Designing a minibinder against SsgA

The target is the sporulation and cell division protein SsgA from Nocardiopsis.

Target sequence: MSAATITHHTQWMSSDDDQTVHDLQLAYDPAHPYAIEARFVLDSSDPDAVLVWEVDRGVLDQGVASWAGDGDVRVRVWTPLPTLVLVELLDGITGRWGRFLARRTELEAFLAETYRLVPSGTEHVDVDATVAALLTGGEL

Starting binder sequence: MKTKDDISDYEREEIYERIYKAIERYFEKNGGDKKKELLRLLKAFKNGEISFVYLLKELKKLLK

Co-folded model of the target and the binder:
């Protein structure tokens, strides 16, 4: 059965010194059931002008409840105002962590939609196909 | 810190074994100096220290 892609348009605020508001799209595709894409929109007139971070769904889910981390993602409830979640993403080029504040309820609602589509424990990945893609072109 | 992805212990072991065999086959054929780093990442995944998503991202970078 073909599964639908879930997308959610939102805004995250930079928690660094400029407080810039970033437009982004959160996306989930059941074909990659463990991954959430955070797509930062750099130019709304150019669909290719996006920066994408892949975040593990379970890590994001635990992070919005309290805190969790991965190699390049840290997510935790923002202690000064717990209706916000701090999302830190490692920029592999500069080695610096970008810090963003997201609305906790928006992340929870997005995650709930993904878990309705693909419940925890029902994820399936074709590992052989995944490995083959990695070894022949570095694509998934 | 331990990552809490949704992969069962059984599926994690299956994924580990398949990727491990593929890495061995790849470096046996091609050589290279990244095998040790890739195997460390794979071990971290097996031990629940990193997520599957992060593992795939890092494998992609190291195999480019």
């Amino acid at each position: 059965m073909s599964a639908a892609t879930i997308t959610h348009h939102t805004q995250w605020m930079s928690s660094d010194d400029d407080q810039t508001v970033h437009d982004l799209q959160l996306a989930y595709d059941p074909a990659h059931p463990y991954a959430i894409e955070a797509r930062f929109v750099l130019d709304s007139s150019d669909p290719d002008a996006v920066l994408v971070w892949e975040v593990d769904r379970g890590v994001l889910d635990q992070g919005v409840a309290s805190w969790a981390g991965d190699g390049d993602v840290r997510v935790r409830v923002w202690t000064p105002l717990p209706t916000l979640v701090l999302v830190e993403l490692l920029d592999g080029i500069t080695g610096r962590w970008g810090r963003f504040l997201a609305r906790r309820t928006e992340l929870e609602a997005f995650l709930a939609e993904t878990y309705r589509l693909v419940p925890s424990g029902t994820e399936h990945v074709d590992v052989d196909a995944t490995v083959a893609a990695l070894l022949t072109g570095g694509e998934l | 810190m331990k990552t809490k992805d949704d992969i069962s212990d059984y599926e994690r072991e299956e994924i580990y074994e398949r990727i491990y065999k593929a890495i061995e086959r790849y470096f046996e054929k091609n050589g290279g100096d990244k095998k040790k780093e890739l195997l460390r990442l794979l071990k971290a995944f097996k031990n629940g220290e990193i997520s599957f998503v992060y593992l795939l991202k890092e494998l992609k970078k190291l195999l480019k």

All structures and binding effects described here, however plausible, are computed rather than measured.

The first trial puts aspartate in place of Lys57, in the binder's third helix. Computed binding goes down, and the swap is dropped. The lysine forms a salt bridge with the target's Asp72, lies against its Glu54 and hydrogen-bonds to that residue's backbone. The variant cannot be placed reliably on the target, probably because aspartate brings negative charge between these acids.

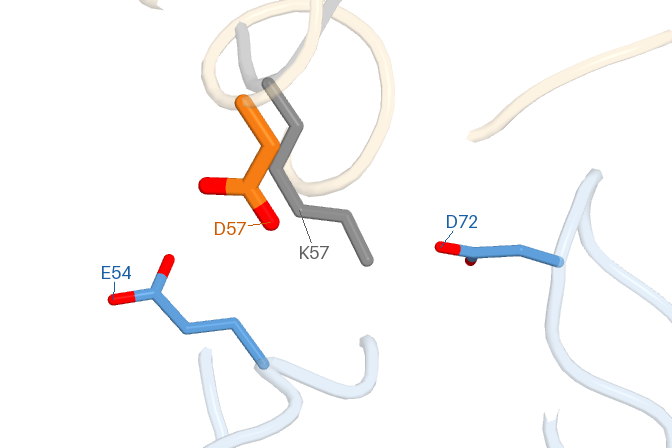
Aspartate in place of Lys57 near Glu54 and Asp72, with the old side chain gray, the new one orange and target residues blue. Only one of the repeated predictions is pictured each time, with dashes for its possible hydrogen bonds; the text goes by what most predictions agree on, which may be fewer bonds.

The second trial puts phenylalanine in place of Ile7, asparagine in place of Val53 and tyrosine in place of Lys57. It scores far below the starting design and is discarded, its position on the target uncertain. Ile7 normally touches the target's Tyr34, while Val53 nestles among the target's Tyr34, Ala35, Glu54 and Asp56. Making that enclosed site polar and removing the Lys57 charge could both be costly.

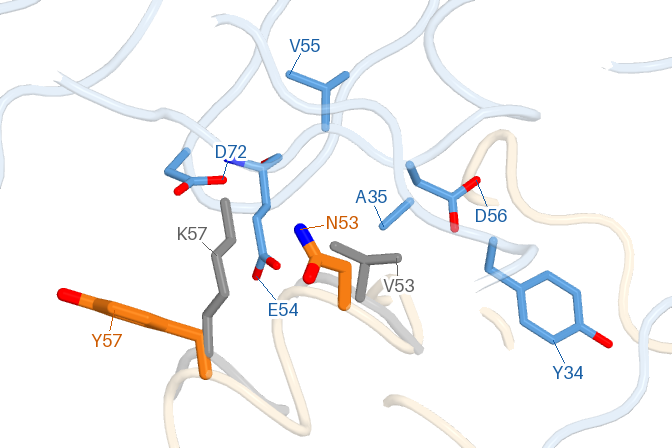
Asparagine for Val53 and tyrosine for Lys57, overlaid on the earlier pose near the target's Tyr34, Ala35, Glu54, Asp56 and Asp72.

Next come tyrosine in place of Phe52 and arginine in place of Lys60, both in the third helix. The pair is predicted to stabilize the complex and is kept. Tyr52 retains the contact with the target's Val125 and also reaches its Tyr34. Arg60 still lies along the target's Leu134 and adds a salt bridge to its Glu54. Either gain could account for the result.

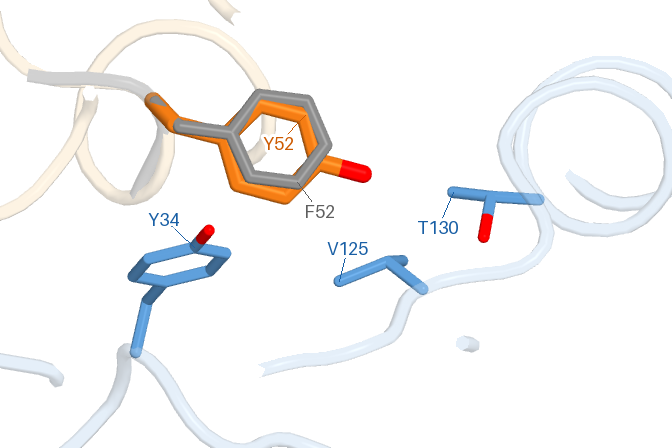
Tyrosine in place of Phe52, with the target's Tyr34, Val125 and Thr130.

Tryptophan in place of Val53 is predicted to be very harmful and is rejected. No dependable model of the complex emerges. Valine already meets the target's Tyr34, Ala35, Glu54 and Asp56, so the much larger indole probably has no room.

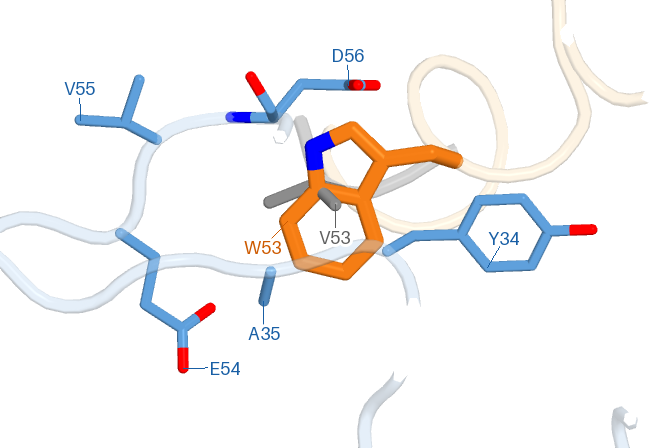
Tryptophan in place of Val53, with the target's Tyr34, Ala35, Glu54 and Asp56.

With glutamine in place of Lys57 and alanine in place of Leu63, computed binding falls, and neither swap stays. Glutamine preserves the hydrogen bond to the backbone of the target's Glu54 but cannot form the salt bridge to its Asp72. Alanine hardly reaches the target's Leu134 and Leu135, which leucine covers. Both charge pairing and hydrophobic contact are thus reduced.

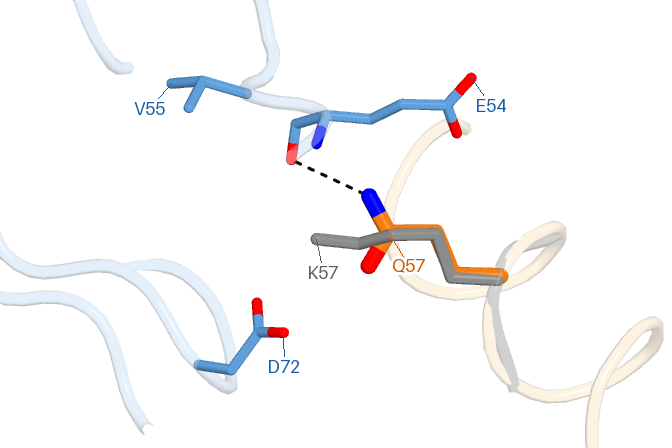
Glutamine in place of Lys57, with the target's Glu54, Val55 and Asp72.

Tyrosine in place of Ile15, in the first helix, outperforms the best design so far in silico and is carried forward. Isoleucine touches only the target's Val127. Tyrosine keeps that contact and extends to the target's Tyr34, resting against it and forming a hydrogen bond. A longer side chain with a polar tip seems to suit this partly polar surface.

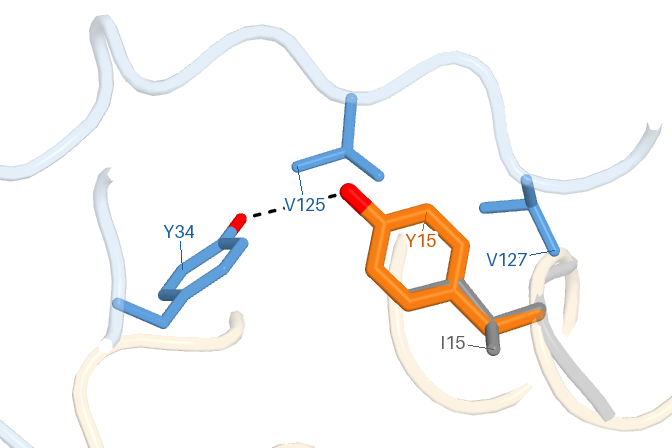
Tyrosine in place of Ile15, with the target's Tyr34, Val125 and Val127.

The seventh trial puts asparagine in place of Lys4 and methionine in place of Ile7, in the binder's N-terminal loop. Computed binding goes up, and both are adopted. Asn4 touches the target's Ala68 as well as its Gln62, while Met7 stays against its Tyr34. The binder's Glu11 replaces Tyr15 as hydrogen-bond partner to that tyrosine, and the binder's Asp6 loses a salt bridge to the target's Arg57. These exchanges do not clearly explain the gain.

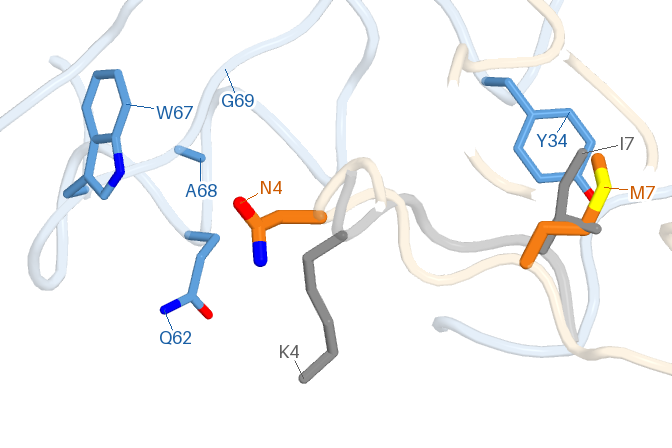
Asparagine for Lys4 and methionine for Ile7, with the target's Tyr34, Gln62 and Ala68.

Lysine in place of Asn4, with arginine in place of Tyr54, is predicted to destabilize the complex severely. The variant has no reliable pose and is set aside. Earlier designs tolerate Lys4, so suspicion falls on Arg54. The tyrosine lies against the target's loop of Asp70, Gly71 and Asp72, and a positive charge may not be enough to suit this acidic spot.

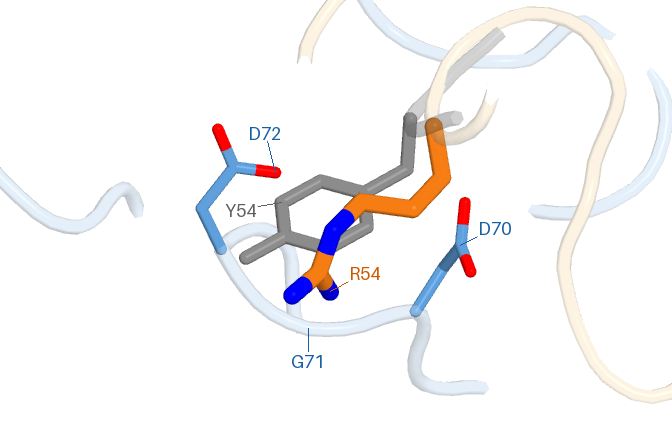
Arginine in place of Tyr54, with the target's Asp70, Gly71 and Asp72.

The ninth trial puts leucine in place of Ile19, phenylalanine in place of Leu42 and threonine in place of Tyr54. It scores below the best design so far, which stands. Leu19 keeps the target's Val127 but loses its Val131, and Thr54 trades the ring's broad contact for a hydrogen bond to the target's Asp70. Position 42 makes no lasting contact with the target. The binder's Tyr15 and Tyr52 also slip off the target's Tyr34, so the cost may be spread across the interface.

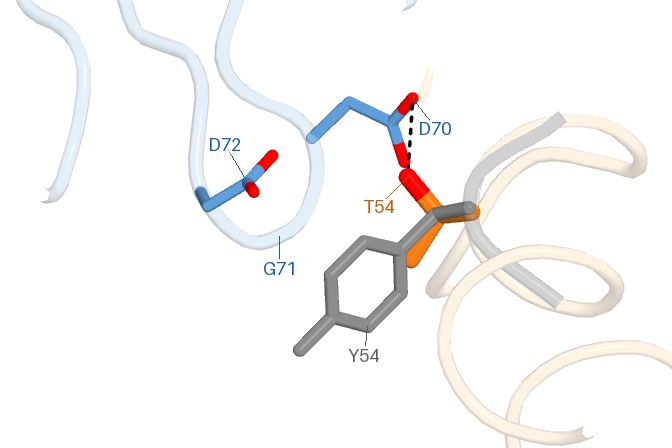
Threonine in place of Tyr54, with the target's Asp70, Gly71 and Asp72.

Histidine in place of both Asn4 and Tyr26, with glutamine in place of Tyr54, underperforms badly in silico and is dropped. The original residues touch the target at Gln62 and Ala68, at Leu135, and at the Asp70 loop, respectively. With no trustworthy pose for the variant, the loss cannot be traced to any one site.

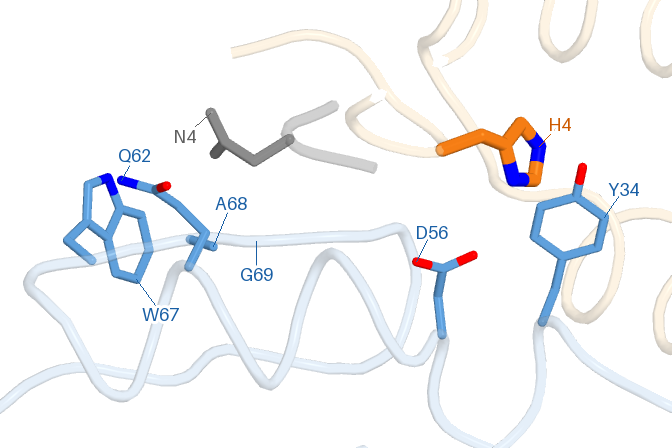
Histidine in place of Asn4, overlaid on the earlier pose near the target's Gln62, Trp67 and Ala68.

Arginine in place of Ser51, just before the third helix, and tryptophan in place of Leu59 are together predicted to be harmful and are not kept. Arginine gains a salt bridge to the target's Asp56 and a hydrogen bond to its Gln62, but loses serine's side-chain hydrogen bond to its Asp70. Trp59, like leucine, touches the target's Leu134. The binder's Thr3 and Asn4 lose their contacts, suggesting that arginine crowds out the N-terminal loop.

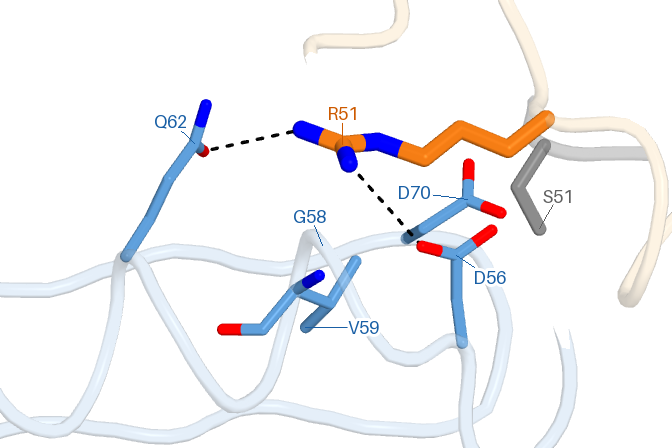
Arginine in place of Ser51, with the target's Asp56, Val59, Gln62 and Asp70.

When tyrosine goes in place of Arg18 and tryptophan in place of Arg60, computed binding drops sharply, so both arginines stay. Tyr18 lies against the target's Val127 and Val131 and hydrogen-bonds to its Asp128, while Trp60 still meets its Leu134. The salt bridges to the target's Asp128 and Glu54 disappear, however, and aromatic contact apparently cannot compensate.

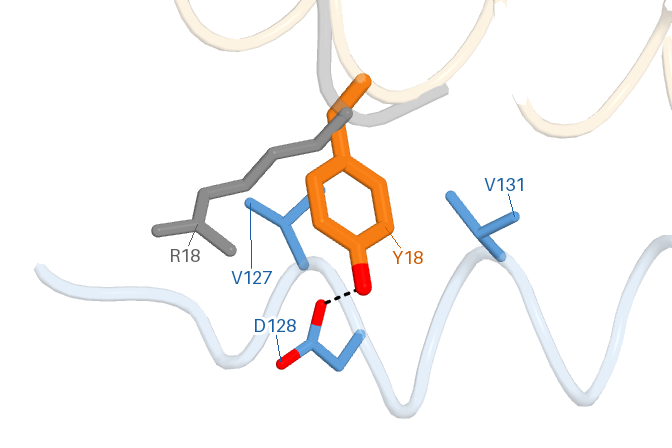
Tyrosine in place of Arg18, with the target's Val127, Asp128 and Val131.

Tryptophan in place of Asn4, with phenylalanine in place of Ile19, scores below the best design so far and is discarded. Trp4 adds contacts with the target's Trp67 and Gly69, and Phe19 keeps those with its Val127 and Val131. The contacts do not explain the decline, though the larger rings may fit with some strain.

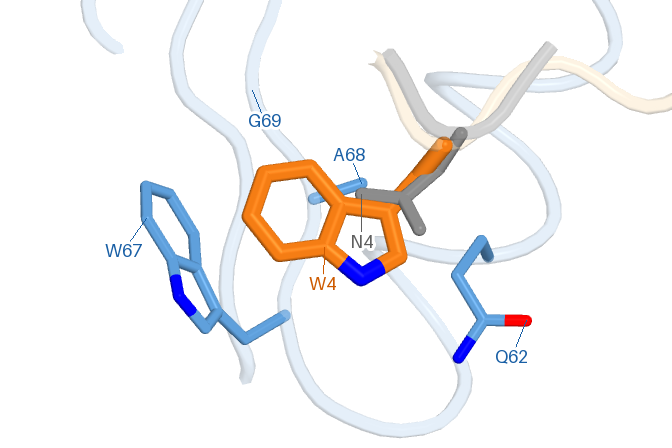
Tryptophan in place of Asn4, with the target's Gln62, Trp67, Ala68 and Gly69.

Isoleucine in place of Thr3 and alanine in place of Leu56 are jointly predicted to destabilize the complex and are left behind. Isoleucine gives up the hydrogen bond to the backbone of the target's Gly69 and only grazes the surface. Ala56 touches the target's Leu140 instead of its Thr130. The binder's Tyr15 also loses the target's Tyr34, and its Ile19 loses the target's Val127, hinting at a looser hydrophobic fit.

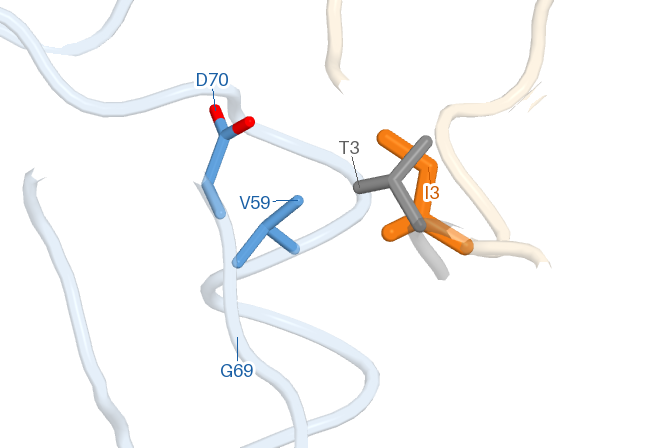
Isoleucine in place of Thr3, with the target's Val59, Gly69 and Asp70.

The fifteenth trial puts valine in place of Thr3, histidine in place of Tyr26 and alanine in place of Leu41. The combination is predicted to be helpful and becomes the best design so far. Val3 rests against the target's Asp70 instead of bonding to its Gly69, so that hydrogen bond appears dispensable. His26 keeps the contact with the target's Leu135, and position 41 stays clear of the interface. The source of the gain is not evident from these contacts.

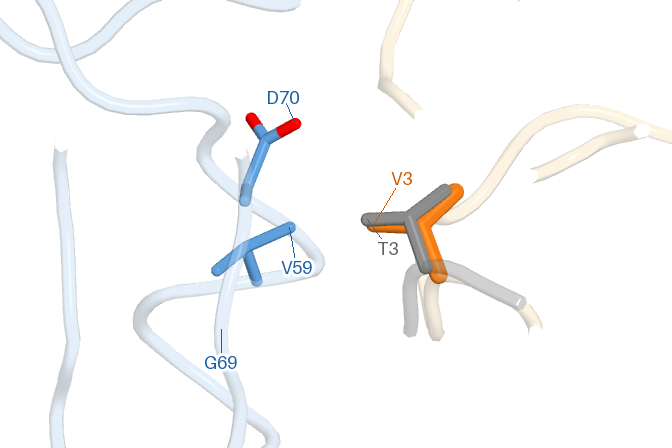
Valine in place of Thr3, with the target's Val59, Gly69 and Asp70.

Serine in place of Arg25, tyrosine in place of Glu49 and threonine in place of Tyr54 leave computed binding about the same and are not adopted. Positions 25 and 49 have no persistent target partner. Thr54 again hydrogen-bonds to the target's Asp70, giving up the ring's contact with its Gly71 and Asp72. This seems an even trade, suggesting that the other swaps contribute to the decline in the ninth trial.

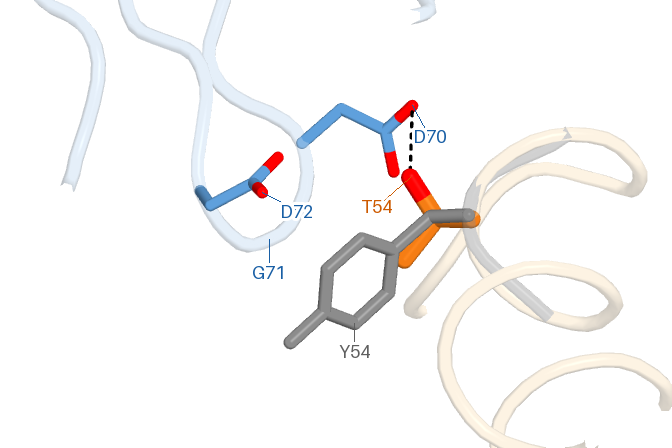
Threonine in place of Tyr54, with the target's Asp70, Gly71 and Asp72.

The best design overall comes from the fifteenth trial and carries Val3, Asn4, Met7, Tyr15, His26, Ala41, Tyr52 and Arg60. Its predicted binding is far above that of the starting design, and its interface is modelled with confidence.

Final binder sequence: MKVNDDMSDYEREEYYERIYKAIERHFEKNGGDKKKELLRALKAFKNGEISYVYLLKELRKLLK

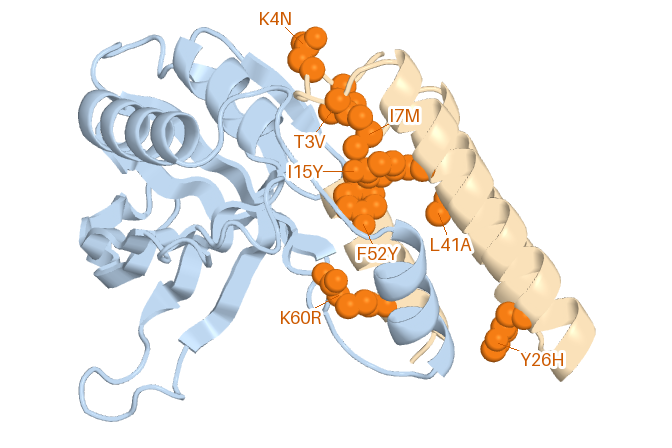
The final complex, with the target pale blue, the binder pale orange and side chains that differ from the start as orange spheres.

Against SsgA, the predictions favor a hydrophobic contact surface bordered by positive charges. On the binder, compact Val53 fits beside the target's Tyr34 and Ala35, while Tyr15 and Tyr52 span the target's Tyr34 and Val125. The binder's Ile19, Leu56, Leu59 and Leu63 cover the target helix running from Val127 to Leu135. Basic side chains at binder positions 18, 57 and 60 pair with the target's Asp128, Asp72 and Glu54, respectively, and the binder's small Ser51 hydrogen-bonds to the target's Asp70.

The predictions most clearly disfavor a large ring at binder position 53 and an acid at 57. Evidence from combined swaps also argues against removing the salt bridges, trimming Leu56 or Leu63 to alanine, placing arginine at 51 or 54, or adding bulk at 4 and 19 simply to gain contact.